Researcher: The binder covers a helical face of Thermocladium archease and the neighbouring strands and loops, a surface that mixes aromatic and charged side chains.

The target sequence is: MNEPPFEYADHTADIMIIARGRSLGEAFKNAALGVLNLMYDPTKAMPILSIPVQLSGADLEQLLFNWIDEVIYRFDGEKVAIGNDLEVHVDEGEIKLTAEMRGEPYRPEKHGFRGTIVKAITYHLMRIDRNGLYKIQFVVDI

The starting 82-residue minibinder is: MEELIERIEKAAREAGFSEEEVRKFREFAEEKLRRKGRYLKLFRKLSDEEIKRLAREAKALPNGIYELYSLLKKHVLYELYR

Computed backbone of the complex, before any changes:
């Protein structure tokens, strides 16, 4: 037999996040906090830096995609710990988001590390529902 | 960055994406990578074989071209953090 009888291969995992809000902006904010909380404790981040964000999309699903991609990048790309002091406004008619992210340089001894790094948002099982409250469901790869 | 985008576009066409889908990918990805230089640096390390494989994977998914950016990003970050 030239092939091994068994082998191990790398396998990625994912997590579904469900976020809610009384407005679309609040739901988008809570979606971002759900992502960050997988990686560290956002309640420990001081609002020293201010990062304005303006995004658009072809539809609300793409807007959500673009928003979460920005949130992930602040941790992965810039090593910034964004905190709970987060403002998000969504113009549903124009499919535009404006936000003010506030935080500080990431420090594992201060902000923690929960053992998970969020790598990407996917369109898999993505839903944005309005039934009284806004409910956002999406999957991230870890 | 132009060379990277062209490599990905070629792979997407070979995987069967339409020219409209390829154009949408360029618009979507170019803006993001221009603002996210660290991701751009990681994407530049992708081989043509990896890009071709991920483009075929994206083509097999219901959301097609919109998944390609995420698949590429997941791949480079998975290798970085494995």
């Amino acid at each position: 037999m030239n092939e091994p009888p068994f082998e191990y291969a790398d396998h990625t995992a994912d997590i579904m996040i469900i976020a809610r809000g009384r407005s679309l902006g609040e739901a988008f904010k809570n979606a971002a906090l759900g992502v960050l909380n997988l990686m560290y404790d956002p309640t420990k981040a001081m609002p020293i830096l201010s990062i304005p964000v303006q995004l658009s999309g072809a539809d609300l699903e793409q807007l959500l995609f673009n928003w979460i991609d920005e949130v992930i990048y602040r941790f992965d790309g810039e090593k910034v710990a964004i905190g709970n002091d987060l403002e998000v406004h969504v113009d549903e008619g124009e499919i535009k988001l404006t936000a003010e992210m506030r935080g500080e340089p990431y420090r594992p001894e201060k902000h923690g590390f929960r053992g998970t790094i969020v790598k990407a948002i996917t369109y898999h099982l993505m839903r944005i529902d309005r039934n009284g409250l806004y409910k956002i469901q999406f999957v991230v790869d870890i | 960055m132009e060379e990277l985008i062209e490599r990905i576009e070629k792979a997407a066409r070979e995987a069967g994406f339409s020219e409209e889908e390829v154009r949408k990918f360029r618009e979507f990805a170019e803006e993001k990578l221009r603002r996210k230089g660290r991701y751009l640096k990681l994407f530049r390390k992708l081989s043509d074989e990896e890009i071709k494989r991920l483009a075929r994977e994206a083509k097999a998914l219901p959301n097609g071209i919109y998944e390609l950016y995420s698949l590429l990003k997941k791949h480079v970050l998975y290798e970085l953090y494995r």

Modeller: All structures and outcomes here are computed, and none is backed by experiment. Each design is compared with the baseline, the best one so far.

Researcher: What do the binder substitutions Lys32Tyr and Glu67His do?

Modeller: Predicted binding is reduced. In the baseline, Lys32 in helix 2 lies against target Phe65 and hydrogen-bonds to target Asn66, while Glu67 in helix 5 only grazes the target. The variant has no reliable pose, and neither substitution can be singled out.

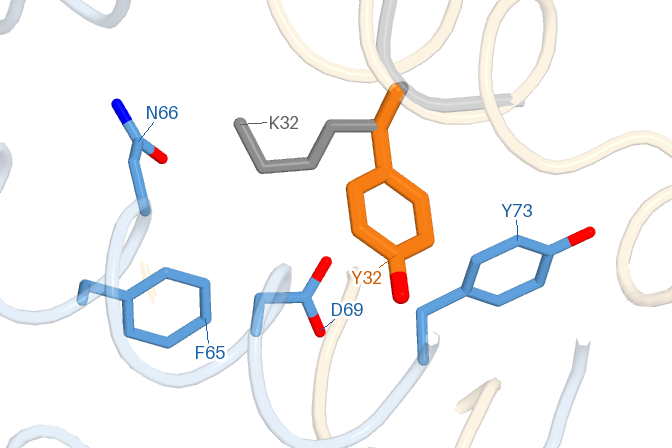
Lys32Tyr laid onto the earlier pose, with the old side chain gray, the new one orange, and target Phe65, Asn66, Asp69 and Tyr73 blue. Only one of the repeated predictions is pictured each time, with dashes for its possible hydrogen bonds; the text counts only contacts that most of the models share.

Researcher: And Tyr69Lys?

Modeller: It is predicted to be deleterious. Tyr69 in helix 5 packs against target Phe65 and hydrogen-bonds to target Asp69. Lysine could pair with the acid, but no dependable pose emerges, suggesting that charge cannot replace the ring.

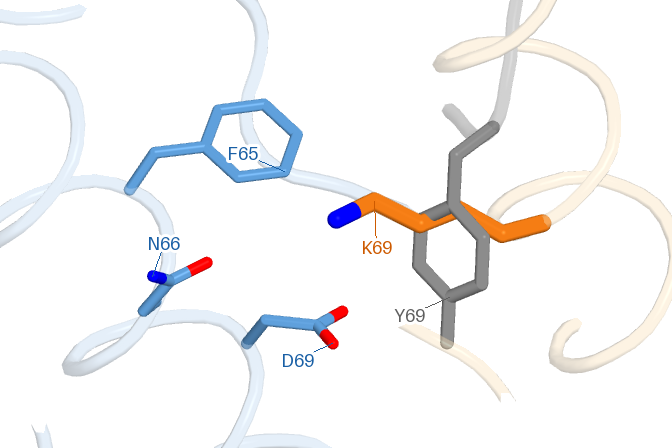
Tyr69Lys beside target Phe65, Asn66 and Asp69.

Researcher: What about Arg35Leu?

Modeller: The predicted effect is negative. Arg35 in helix 2 forms a salt bridge with target Glu70, despite the like charge of target Arg74 nearby. Leucine cannot make that bridge, which may be why the binder's placement becomes uncertain.

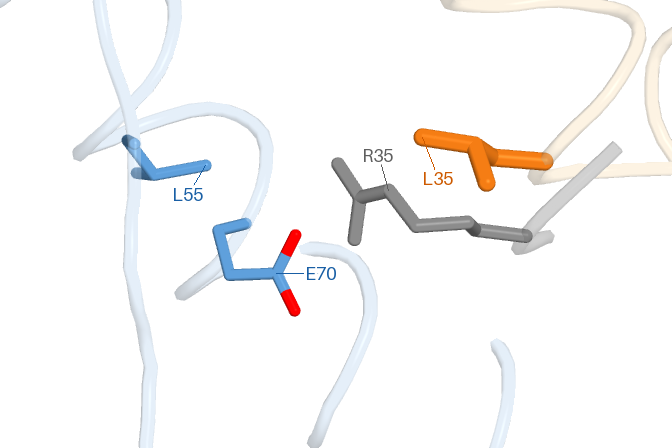
Arg35Leu near target Leu55 and Glu70.

Researcher: How do Asn63Arg and Leu72Met fare?

Modeller: They give a predicted gain and enter the baseline. Like the asparagine, Arg63 in a loop rests on target Tyr123, but it adds a salt bridge to target Asp59. Binder Lys32 also gains a bridge to target Asp69, while binder Tyr66 leaves Tyr123. Position 72 has no stable target contact either way, so arginine is the likelier contributor, though it is not tested alone.

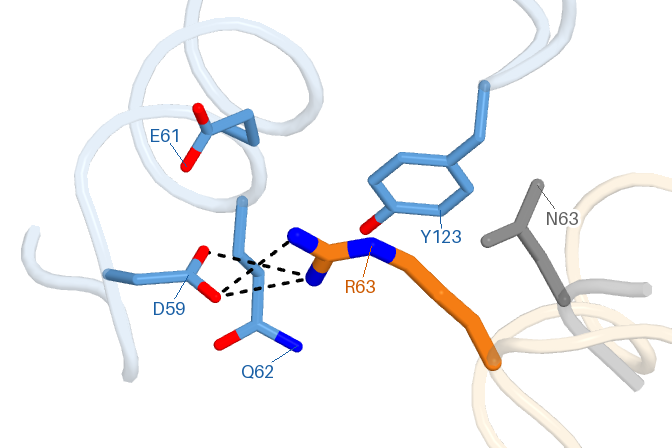
Asn63Arg with target Asp59, Glu61, Gln62 and Tyr123.

Researcher: Lys36Phe with Ser70Arg?

Modeller: That is a large predicted loss, with no trustworthy pose. Loop residue Lys36 bridges target Asp69 and Glu70, and Ser70 in helix 5 hydrogen-bonds to the backbone of target Ile121. Phenylalanine removes the charge, and arginine may be too bulky for the serine's place; either could be responsible.

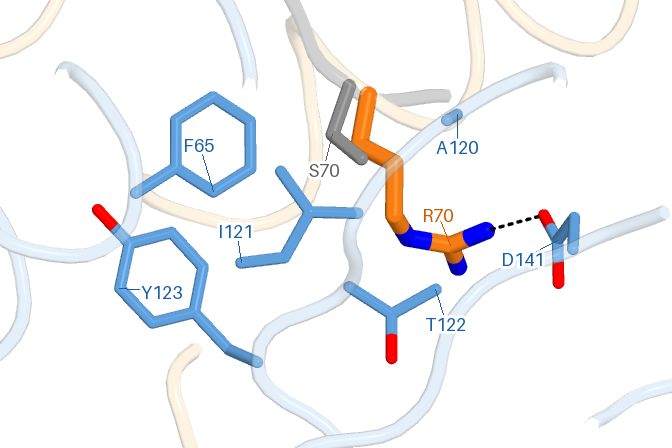
Ser70Arg among target Phe65, Ala120, Ile121, Thr122, Tyr123 and Asp141.

Researcher: What happens with Tyr39Lys and Tyr78Phe?

Modeller: Predicted binding is greatly reduced. Tyr39 in helix 3 leans on target Tyr73, and Tyr78 in helix 5 on target Thr12. The pair removes a ring from one site and a hydroxyl from the other, but without a credible pose their effects stay unresolved.

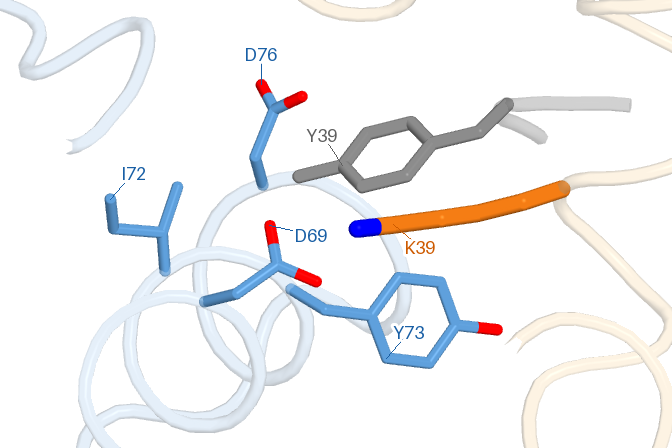
Tyr39Lys near target Asp69, Ile72, Tyr73 and Asp76.

Researcher: And Lys36Tyr?

Modeller: Predicted binding is greatly improved, making this the baseline. Tyrosine gives up the lysine's two salt bridges, but packs against target Asp69, Glu70 and Tyr73 and hydrogen-bonds to Glu70. Binder Lys73 also gains a hydrogen bond to the backbone of target Lys119. Even beside two acids, a broad ring with a polar tip seems to fit better than a flexible positive charge.

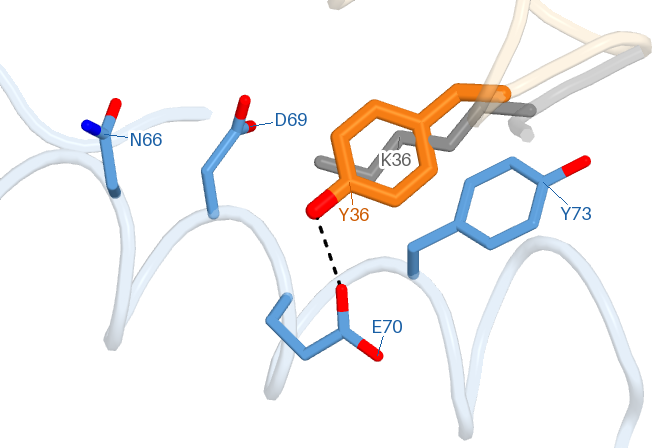
Lys36Tyr with target Asn66, Asp69, Glu70 and Tyr73.

Researcher: What of Tyr69Trp with Leu77Arg?

Modeller: The design ranks far worse in the predictions. Tryptophan keeps the contact with target Phe65 and the hydrogen bond to target Asp69, but loses packing against that aspartate. In helix 5, Arg77 trades leucine's packing on target Lys119 for a salt bridge to target Asp10. Binder Lys73 loses its bond to the target backbone, and binder Arg63 a bridge to target Glu61. The larger side chains may shift the binder.

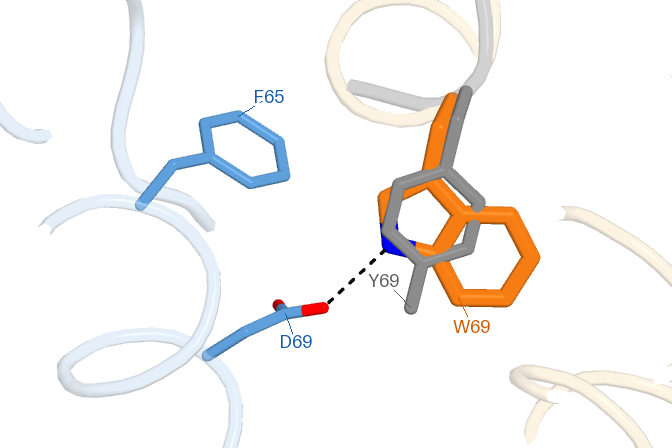
Tyr69Trp beside target Phe65 and Asp69.

Researcher: How does Gly37Pro compare?

Modeller: It is predicted to be beneficial and is carried forward. Glycine's backbone hydrogen bond to target Tyr73 disappears, and proline hardly meets that residue, so the contacts do not explain the gain. Proline may stiffen the start of helix 3, right after binder Tyr36.

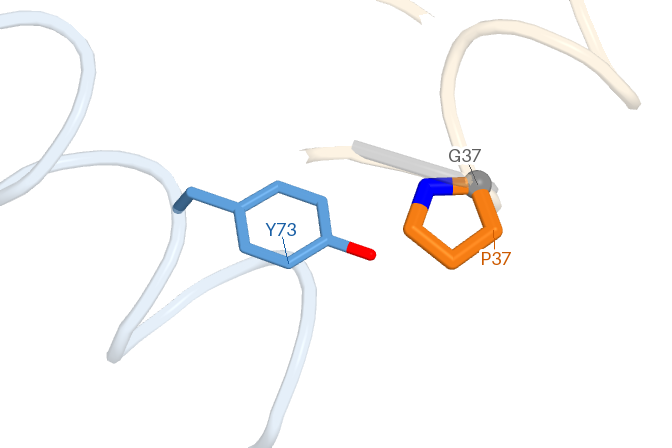
Gly37Pro next to target Tyr73.

Researcher: And Lys73Leu?

Modeller: This is a predicted loss. From helix 5, Lys73 links two parts of the target, through a salt bridge to Asp69 and a hydrogen bond to the Lys119 backbone. Leucine offers only packing on target Ala120, apparently a poor exchange.

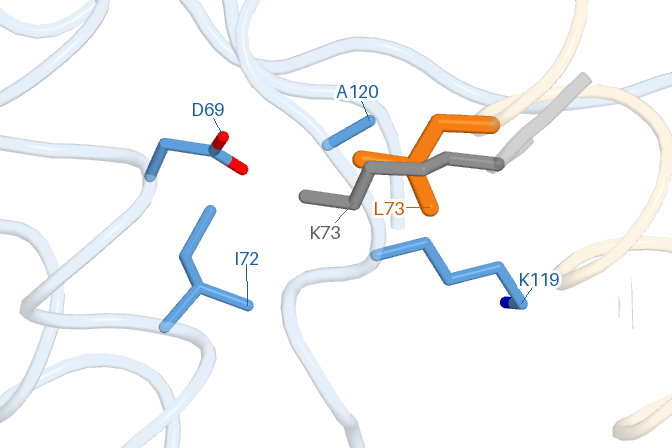
Lys73Leu among target Asp69, Ile72, Lys119 and Ala120.

Researcher: What does Arg44Ser do?

Modeller: It is predicted to be roughly neutral, so the baseline stays. Neither side chain at this helix 3 position makes lasting contact with the target.

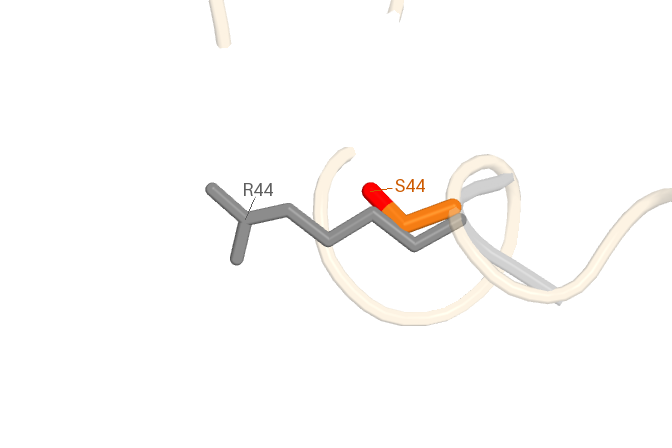
Arg44Ser, with no target residue close enough to draw.

Researcher: And Lys73Leu together with Glu79Asn?

Modeller: The predicted effect is negative. Leucine again forfeits both polar links and now only brushes target Asp69 and Ala120. Position 79 in helix 5 makes no consistent target contact before or after, and asparagine there provides no rescue.

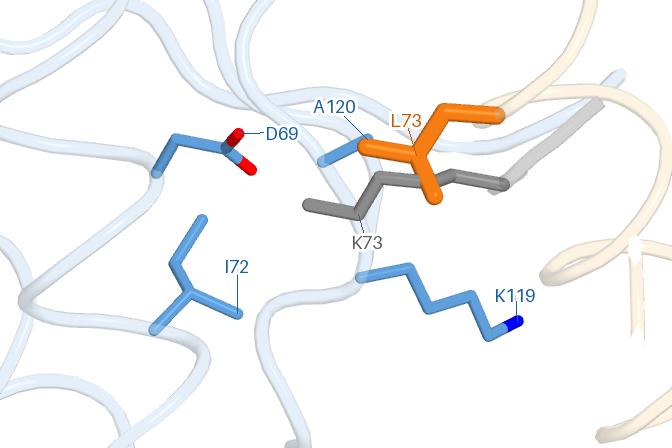
Lys73Leu near target Asp69, Ile72, Lys119 and Ala120.

Researcher: What about Arg35Tyr with Leu77Gln?

Modeller: Predicted binding falls steeply. Tyr35 loses the salt bridge and scarcely reaches target Glu70 or Arg74. Gln77 keeps the packing on target Lys119 and adds hydrogen bonds to its backbone and to target Asp76. However, binder Lys73 loses its own bond to that backbone, and binder Arg38 its bridge to Asp76.

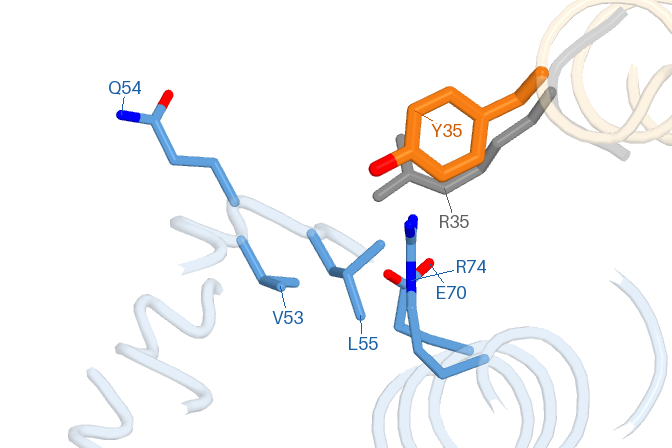
Arg35Tyr near target Val53, Gln54, Leu55, Glu70 and Arg74.

Researcher: And Arg35Tyr alone?

Modeller: It is predicted to be strongly deleterious, so the glutamine is not needed for a large loss. Tyrosine hydrogen-bonds to target Arg74 but leaves target Glu70 unbridged, and binder Tyr36 loses its packing on target Asp69. Since leucine also ranks worse here, the salt bridge probably matters more than relieving the like-charge repulsion.

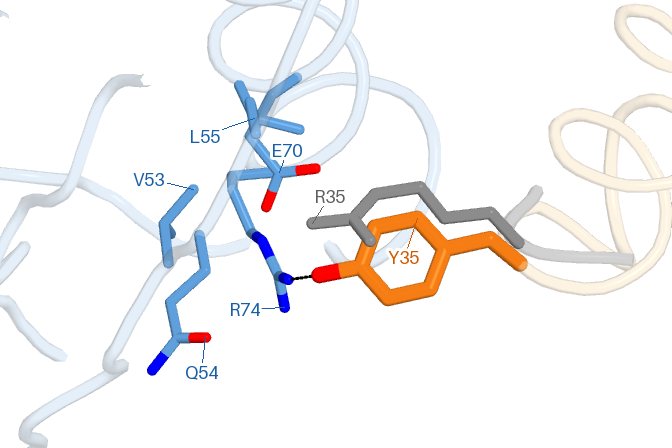
Arg35Tyr with target Val53, Gln54, Leu55, Glu70 and Arg74.

Researcher: How do Glu6Arg and Ala12Met fare?

Modeller: Predicted binding is improved, and both join the baseline. These helix 1 positions have no persistent target contacts, so the effect is presumably indirect and cannot be assigned to either. Elsewhere, binder Tyr66 returns to target Tyr123, while binder Glu67 packs on target Thr122 and hydrogen-bonds to the Tyr123 backbone.

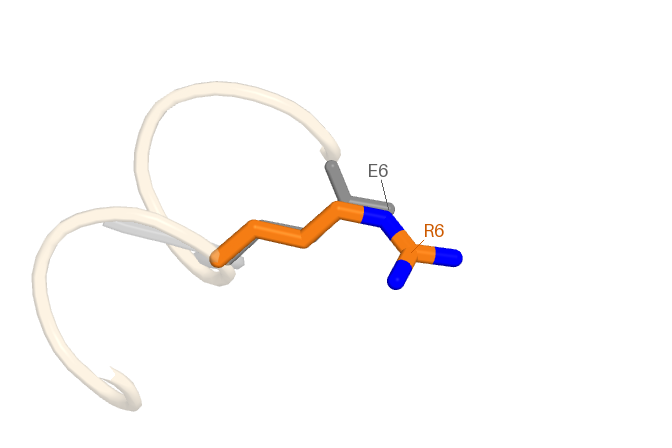
Glu6Arg, with no target residue near enough to show.

Researcher: And Tyr36Phe with Leu77Arg?

Modeller: The pair is predicted to be deleterious. Phenylalanine preserves the ring's packing but loses the hydrogen bonds to target Glu70. Arg77 again leaves target Lys119 for target Asp10, while binder Tyr78 loses its contacts with Asp10 and meets target Asp76 instead. Either the missing hydroxyl or this rearrangement could account for the result.

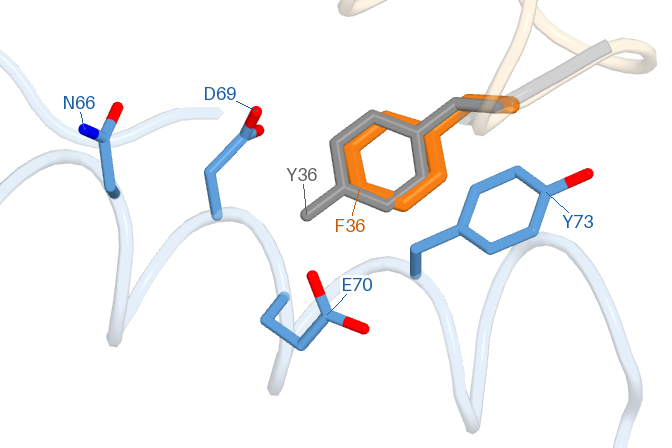
Tyr36Phe beside target Asn66, Asp69, Glu70 and Tyr73.

Researcher: Which design is best overall?

Modeller: The one carrying Glu6Arg, Ala12Met, Lys36Tyr, Gly37Pro, Asn63Arg and Leu72Met. Its predicted binding is far better than the start's, and its interface is modelled with confidence.

Its sequence is: MEELIRRIEKAMREAGFSEEEVRKFREFAEEKLRRYPRYLKLFRKLSDEEIKRLAREAKALPRGIYELYSLMKKHVLYELYR

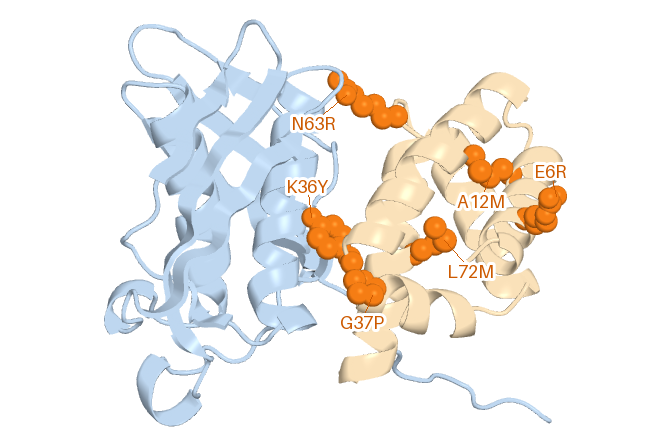
The final complex, with the target pale blue, the binder pale orange, and side chains that differ from the start as orange spheres.

Researcher: What does this target want from a binder?

Modeller: The predictions favor tyrosines and positive charges together on the target's helical face. Binder Tyr36 and Tyr69 combine packing around target Tyr73 and Phe65 with hydrogen bonds to neighbouring acids. Binder Arg35 pairs with target Glu70, and binder Lys73 ties target Asp69 to the Lys119 backbone.

With less certainty, because they change only in pairs, the predictions favor binder Arg63 near target Asp59 and Glu61, small Ser70 against the target backbone, Leu77 on target Lys119, and the existing Lys32, Tyr39 and Tyr78. Proline is preferred to glycine at binder position 37.

They disfavor leucine or tyrosine at binder position 35, leucine at 73, and lysine at 69. A nearby acid is not reason enough to add a positive charge: both designs with Arg77 gain a salt bridge there yet rank worse.